# Side-chain replacements in a minibinder against YfiR

The target, the negative regulator YfiR of Pseudomonas aeruginosa: MPSLPTLQPLDLYRRTLACLVLAVSCLGGGGLWADDARTSIEQRSNAVSQVLLGIFSYVRWPKEPAVLQLCVVGPTEYADGLLRGMVQANGRRVHAERRAVDNPDLGTLCNVIYLGVVDERERQQVFRSLAGHPVLSISERGTECSVGSMFCLNVGGPRITFEANLDSIARSGVRVHPSVLKLARRQATP

The starting binder, 65 residues long: NKRFNPDDKAEARKQFKLFLKLLKERLGITLIIDEENIKDSEVQWFVTQTGGMIAEEMIKELEKD

The two are predicted to dock like this:
Amino acid sequence: MPSLPTLQPLDLYRRTLACLVLAVSCLGGGGLWADDARTSIEQRSNAVSQVLLGIFSYVRWPKEPAVLQLCVVGPTEYADGLLRGMVQANGRRVHAERRAVDNPDLGTLCNVIYLGVVDERERQQVFRSLAGHPVLSISERGTECSVGSMFCLNVGGPRITFEANLDSIARSGVRVHPSVLKLARRQATP
Amino acid sequence: NKRFNPDDKAEARKQFKLFLKLLKERLGITLIIDEENIKDSEVQWFVTQTGGMIAEEMIKELEKD
Repeated sequence: MPSLPTLQPLDLYRRTLACLVLAVSCLGGGGLWADDARTSIEQRSNAVSQVLLGIFSYVRWPKEPAVLQLCVVGPTEYADGLLRGMVQANGRRVHAERRAVDNPDLGTLCNVIYLGVVDERERQQVFRSLAGHPVLSISERGTECSVGSMFCLNVGGPRITFEANLDSIARSGVRVHPSVLKLARRQATP
Repeated sequence: NKRFNPDDKAEARKQFKLFLKLLKERLGITLIIDEENIKDSEVQWFVTQTGGMIAEEMIKELEKD
């Protein structure tokens, strides 16, 4: 509760000068309010949804489904926007739901996997179930995106960035246009 | 010329390596790839998706936006 009233008479003249101190505390450097607005889980979840829609626009499946099936697999922090469902610019609905890590049918049920925090055994199990199926894979966390997922997000900053694994892309069974790489750069700027 | 023969594997590999270099130098984009052990799948992705476009032309396409 900010009980620091900018309207109190004791602060009238000290507000010009001591408001620099109080205003700096409240304003905390001009970026503090912008950082708070972007650190909320809901805002980050909405940003994740927008990044995924961007990536989808550069991806083609061998047989385009009428509804794009998105499977959220493993524990996640920012998937709420995905789970509410999305609509692509071309009008195709994206239906999202959670699926178990050990579901053996992920490759046939899912056009897209959004992968949360999993250990090595779980990761191998998921990617075994995708083998031979045209599935776009995106990990929420990307510190070592060297095996498995095609794209790995970095959600922790003011902007979402991602890394791309070309071997995973090449082996995925979906077609990914190199122009998707524009998004890796653009997501770093407002 | 803006394209190379996509069946020329040596040229494809050369163009792909140049593409990676230009991505970093001109666009600041670094990919997860072992540049010392580039896989045939990675080169094939580039050739297939660009239709044999030379690296410079693909980079110009990325720069337009």

The site comprises target residues Cys145, Ser146 and much of the stretch from Glu163 to Arg185. It mixes nonpolar side chains (Leu166, Ile169, Ala170, Pro178, Leu181) with charged ones (Asp167, Arg171, Arg175, Lys182). Throughout, residues numbered above 65 belong to the target.

All structures and binding outcomes here are computed predictions, and none comes from an assay. Each step modifies the parent sequence, meaning the best design so far, and is compared with it.

## Step 1: p.Leu20Met

Would p.Leu20Met strengthen the binder's grip on the target? No, the predicted grip weakens.

Binder Leu20, in helix 1, just grazes target Leu166, and methionine makes no lasting target contact. The branched leucine may support local packing better than a flexible chain does. Leu20 stays.

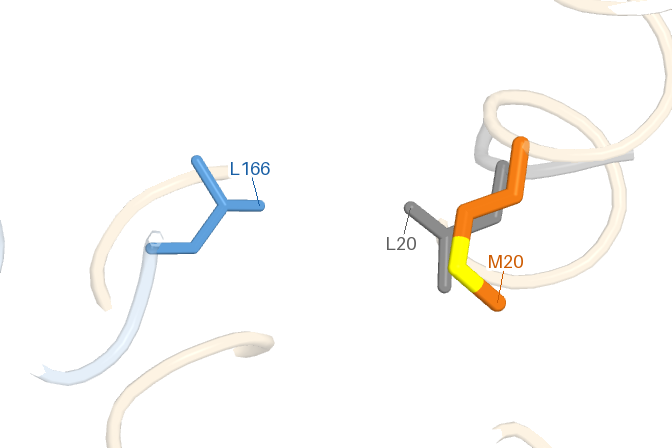
The p.Leu20Met replacement, with the old side chain in gray, the new one in orange and target Leu166 in blue. Each close-up shows one of several predicted models, with close polar atoms joined by dashes; the discussion ignores those that don't recur across predictions.

## Step 2: p.Gln49Phe

What is the likely effect of p.Gln49Phe? A loss in predicted binding.

Binder Gln49, in helix 2, lies against target Arg175, Val176 and Pro178. Phenylalanine adds His177, but binder Leu23, Ile29 and Leu31 all lose target Leu181. Accommodating the ring may disturb that nonpolar cluster. Gln49 remains.

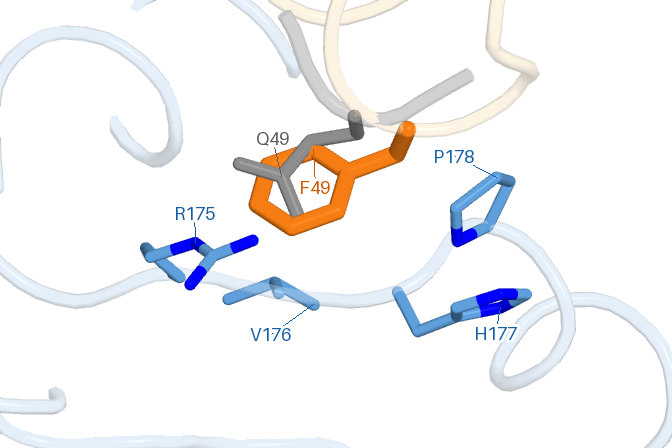
The p.Gln49Phe replacement with target Arg175, Val176, His177 and Pro178.

## Step 3: p.Phe19Trp

Can you predict the consequence of p.Phe19Trp for target engagement? Engagement is expected to be far weaker.

Binder Phe19, in helix 1, only brushes target Leu181. The tryptophan variant cannot be placed reliably on the target, so contacts cannot explain the loss. The larger ring might crowd the binder's own fold. Phe19 is kept.

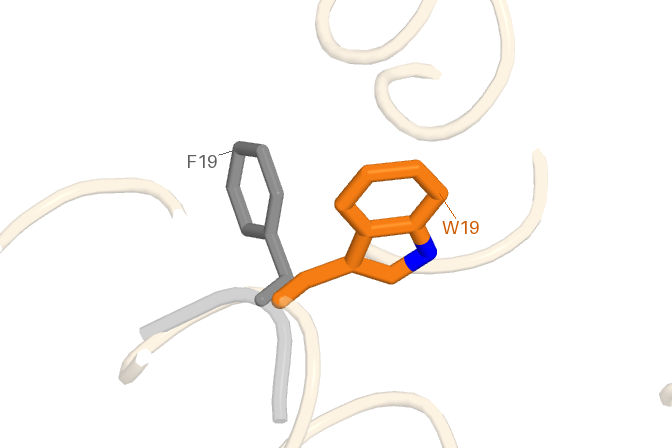
The p.Phe19Trp replacement, with the old binder superimposed on the new pose.

## Step 4: p.Glu42Ile

If you tried p.Glu42Ile, what would you anticipate for binding? A predicted decline.

Binder Glu42, in helix 2, touches target Leu166 and Asp167, bringing two negative charges close together. Isoleucine keeps both contacts and removes that pairing, which looks helpful, so these contacts leave the decline unexplained. Glu42 stays.

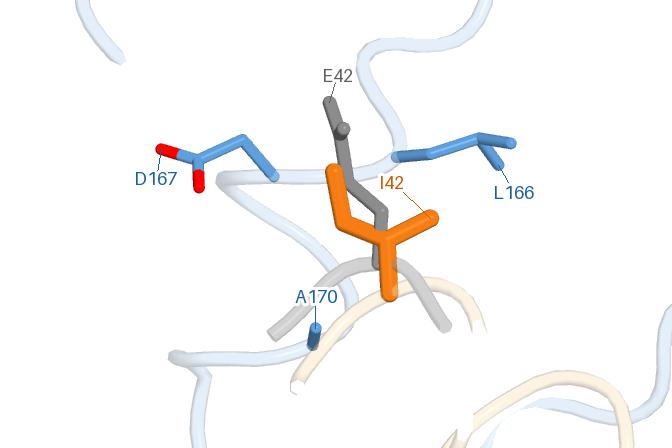
The p.Glu42Ile replacement with target Leu166, Asp167 and Ala170.

## Step 5: p.Leu31Ile

True or false: p.Leu31Ile would cost the binder some binding? False; predicted binding is about the same.

At this binder loop position, both isomers rest against target Leu166 and Leu181, suggesting that either nonpolar shape serves. The parent sequence is unchanged.

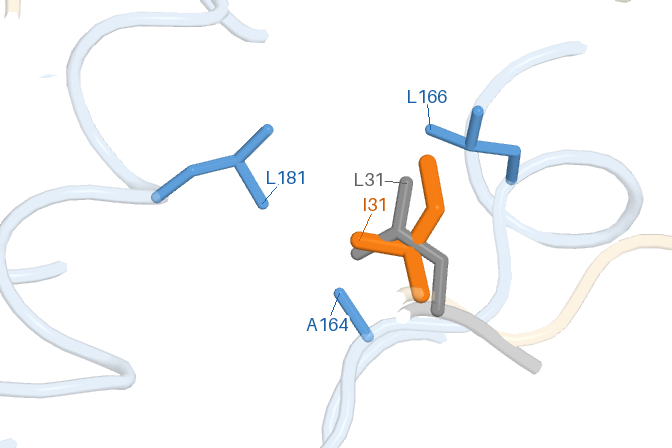
The p.Leu31Ile replacement with target Ala164, Leu166 and Leu181.

## Step 6: p.Asp65Gln

Would p.Asp65Gln tighten the binder's hold? No, modelled binding stays roughly where it was.

Asp65, the binder's last residue, forms a salt bridge with target Lys182. Glutamine instead makes a hydrogen bond to Ser179 and a backbone hydrogen bond with Lys182. These and the shifts elsewhere may balance out. Asp65 remains.

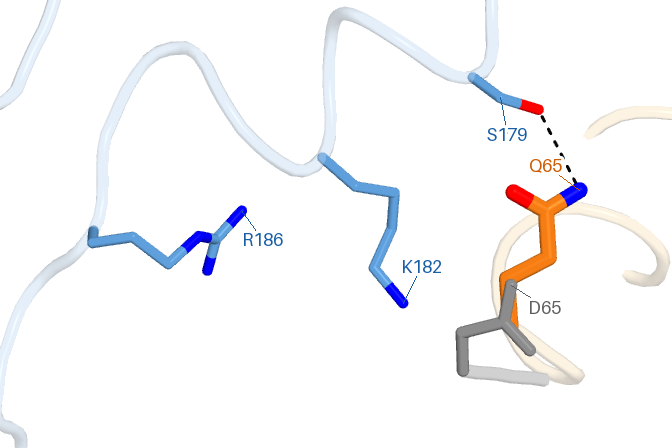
The p.Asp65Gln replacement with target Ser179, Lys182 and Arg186.

## Step 7: p.Lys39Tyr

What effect is p.Lys39Tyr likely to have? A gain in predicted binding.

Binder Lys39, in a loop, forms a salt bridge with target Asp167, whereas tyrosine finds no stable partner. Elsewhere, target His177 gains a backbone hydrogen bond with binder Gln49 and a contact with binder Met58. The benefit may be indirect, since the local contacts do not explain it. Tyr39 enters the parent sequence.

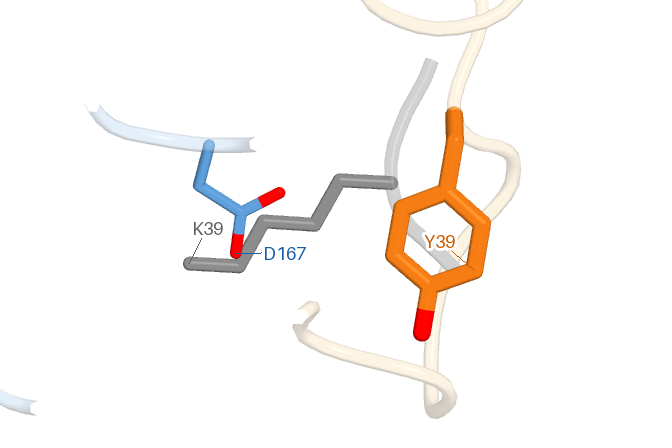
The p.Lys39Tyr replacement with target Asp167.

## Step 8: p.Ile32Gln

What do you predict for target engagement after p.Ile32Gln? Computed engagement is far weaker.

Binder Ile32, in a loop, nestles against target Cys145, Glu163 and Asn165, while its backbone hydrogen-bonds to those of Ala164 and Leu166. Glutamine holds only Glu163, with a hydrogen bond, and the backbone pairing disappears. Isoleucine's packing probably helps align the two chains. Ile32 stays.

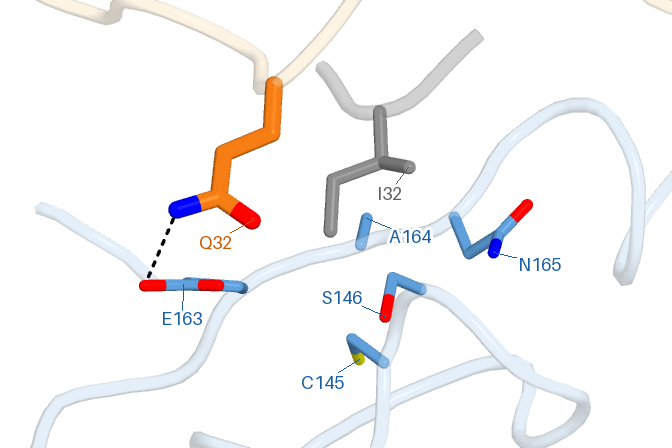
The p.Ile32Gln replacement with target Cys145, Ser146, Glu163, Ala164 and Asn165.

## Step 9: p.Ile32Leu

What outcome would you anticipate on trying p.Ile32Leu? A large decline in predicted binding.

Leucine at binder position 32 touches target Cys145 and Ser146 and keeps the backbone bond to Ala164, but loses Glu163, Asn165 and the bond to Leu166. Nonpolar character alone seems insufficient. Isoleucine branches next to the backbone, which may favor the extended shape needed for pairing. Ile32 is retained.

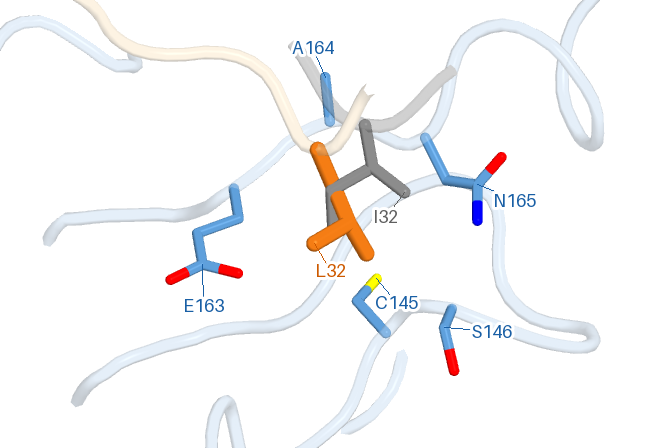
The p.Ile32Leu replacement with target Cys145, Ser146, Glu163, Ala164 and Asn165.

## Step 10: p.Gln49Glu/p.Ile54Ser

True or false: p.Gln49Glu/p.Ile54Ser would cost some binding? False; the binder is predicted to gain.

Binder Glu49 keeps glutamine's contacts with target Arg175 through Pro178, including the backbone hydrogen bond with His177, and adds a salt bridge to Arg175. At binder loop position 54, neither residue steadily meets the target. The new charge pair is a plausible cause, but neither replacement is tested alone. Both are carried forward.

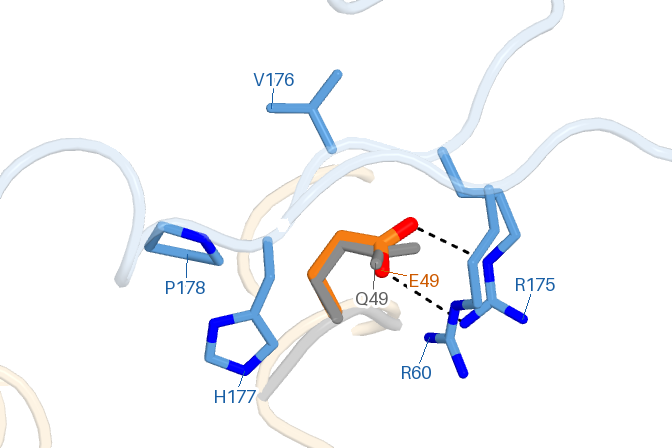
The p.Gln49Glu replacement with target residues Arg60, Arg175, Val176, His177 and Pro178.

## Step 11: p.Trp45Val

Would p.Trp45Val strengthen the grip? No, the modelled grip is much weaker.

Binder Trp45, in helix 2, spans target Leu166, Ile169 and Pro178 and hydrogen-bonds to the Val176 backbone. Valine touches Leu166, Ile169 and Ala170, but misses Pro178 and has no side-chain donor. Tryptophan's reach and ring NH probably both matter. Trp45 stays.

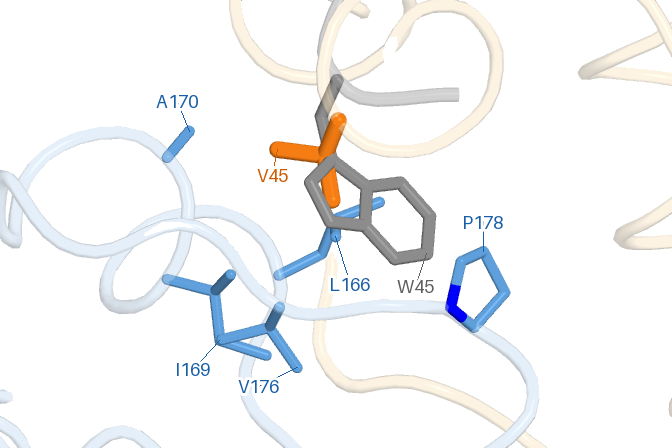
The p.Trp45Val replacement with target Leu166, Ile169, Ala170, Val176 and Pro178.

## Step 12: p.Lys64Gln

What is the likely effect of p.Lys64Gln? No real change in binding is predicted.

Lys64, in the binder's tail, only skims target Lys182, and glutamine similarly skims Lys182 and Arg185. Such marginal contacts probably contribute little. The parent sequence keeps Lys64.

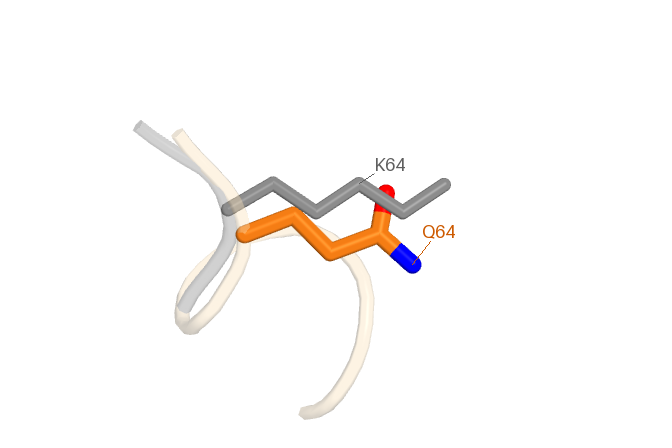
The p.Lys64Gln replacement, with no target residue near enough to draw.

## Step 13: p.Ser41Val

Can you predict how p.Ser41Val affects engagement? It is expected to be slightly stronger.

Binder Ser41, in helix 2, scarcely reaches target Ala170. Valine settles against both Ala170 and Arg171, and covering a little more nonpolar surface would fit the small gain. Val41 joins the parent sequence.

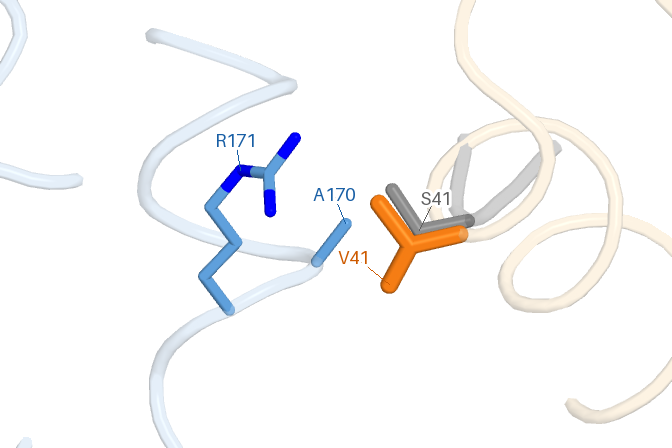
The p.Ser41Val replacement with target Ala170 and Arg171.

## Step 14: p.Leu20Thr

If you tried p.Leu20Thr, what would you anticipate? A decline in computed binding.

Like methionine, threonine loses binder Leu20's glancing contact with target Leu166. Two quite different replacements fare worse, suggesting that leucine's shape matters, perhaps for seating helix 1 within the binder. Leu20 remains.

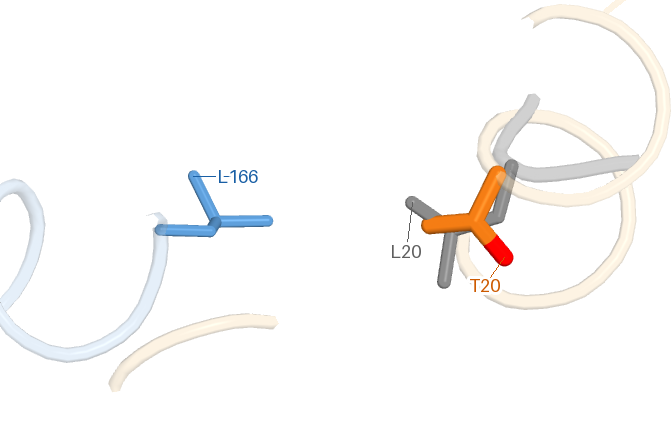
The p.Leu20Thr replacement with target Leu166.

## Step 15: p.Tyr39Lys

True or false: p.Tyr39Lys would cost the binder some binding? False; predicted binding improves.

Binder Tyr39 now lightly brushes target Asp167 and Arg171. Lysine restores the Asp167 salt bridge, although it sits near the positive Arg171. This reverses step 7, yet each direction improves on its own parent sequence, so the bridge alone cannot explain both. The intervening changes at binder positions 41, 49 and 54 may alter the preference. Lys39 is carried forward.

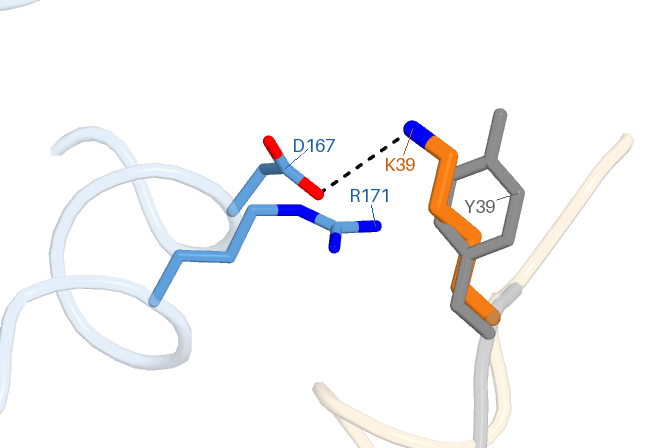
The p.Tyr39Lys replacement with target Asp167 and Arg171.

## Step 16: p.Asp65Gln

Would p.Asp65Gln strengthen the grip of the current parent sequence? No, predicted binding stays about level.

Binder Asp65 now has no persistent target partner, and glutamine merely grazes target Arg185. As in step 6, the terminus appears to matter little. Asp65 stays.

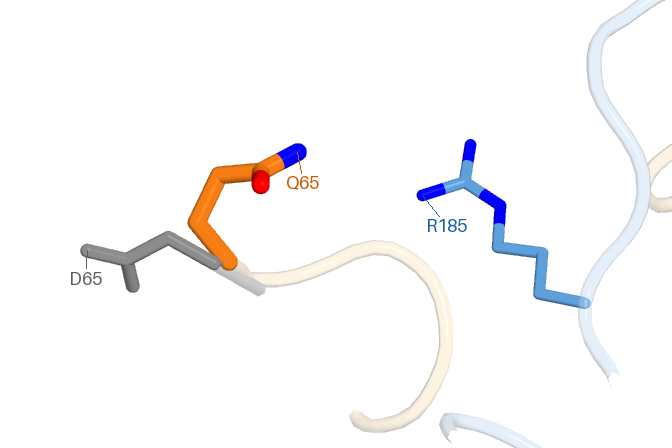
The p.Asp65Gln replacement with target Arg185.

## Step 17: p.Met58Phe

What is p.Met58Phe likely to do? It brings a loss in predicted binding.

Binder Met58, in helix 3, leans on target His177 and Pro178. Phenylalanine adds Ser179, but among other shifts, binder Leu23, Ile33 and Trp45 lose target Leu181, Leu166 and Ala170, respectively. The rigid ring may unsettle packing that flexible methionine allows. Met58 is kept.

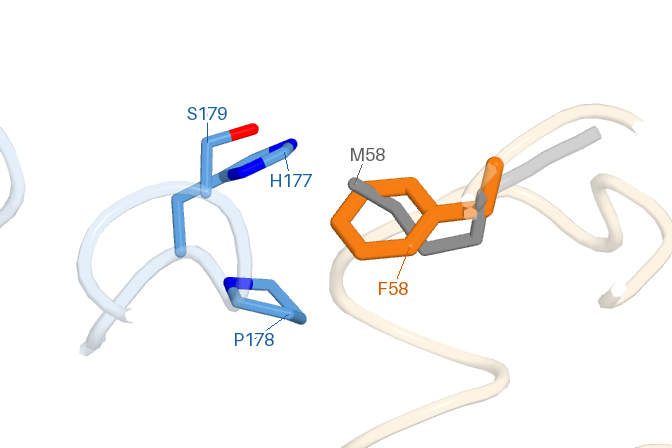
The p.Met58Phe replacement with target His177, Pro178 and Ser179.

## The resulting design: p.Ser41Val/p.Gln49Glu/p.Ile54Ser

The best design overall comes from step 15: NKRFNPDDKAEARKQFKLFLKLLKERLGITLIIDEENIKDVEVQWFVTETGGMSAEEMIKELEKD

It is predicted to bind far better than the starting binder, and its interface is modelled with confidence.

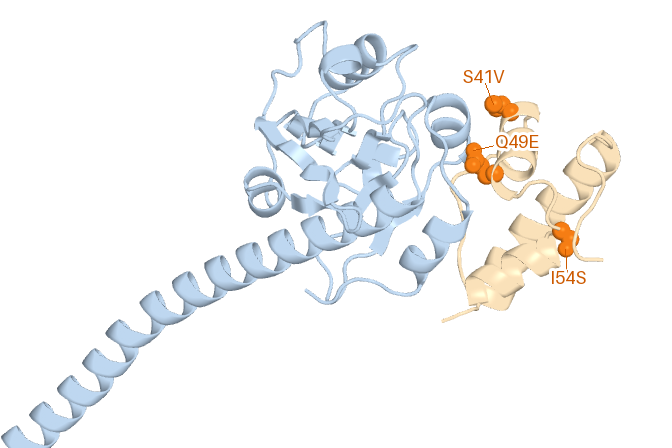
The final complex, with the target in pale blue, the binder in pale orange and side chains that differ from the start as orange spheres.

## What YfiR wants from a binder

The predictions favor two binder anchors. Isoleucine at 32 fits against target Cys145, Glu163 and Asn165 while pairing its backbone with Ala164 and Leu166. Tryptophan at 45 covers the nonpolar surface formed by target Leu166, Ile169, Ala170 and Pro178, and donates a hydrogen bond to Val176.

Around them, the modelled interface uses nonpolar binder residues: Phe16 and Ile33 against target Leu166, and Leu23, Ile29, Leu31 and Leu62 against target Leu181. The predictions also favor binder Leu20, Glu42 and Met58, and slightly favor Val41 beside target Ala170. Binder Glu49, opposite target Arg175, is favored in combination with Ser54. The choice at binder position 39 appears to depend on context, with lysine preferred in the final setting. Binder position 31 tolerates isoleucine, and 64 and 65 tolerate glutamine.

The predictions argue most strongly against glutamine or even leucine at binder position 32, valine at 45 and tryptophan at 19. They also disfavor phenylalanine at 49 or 58, where added local contact comes with lost nonpolar packing elsewhere.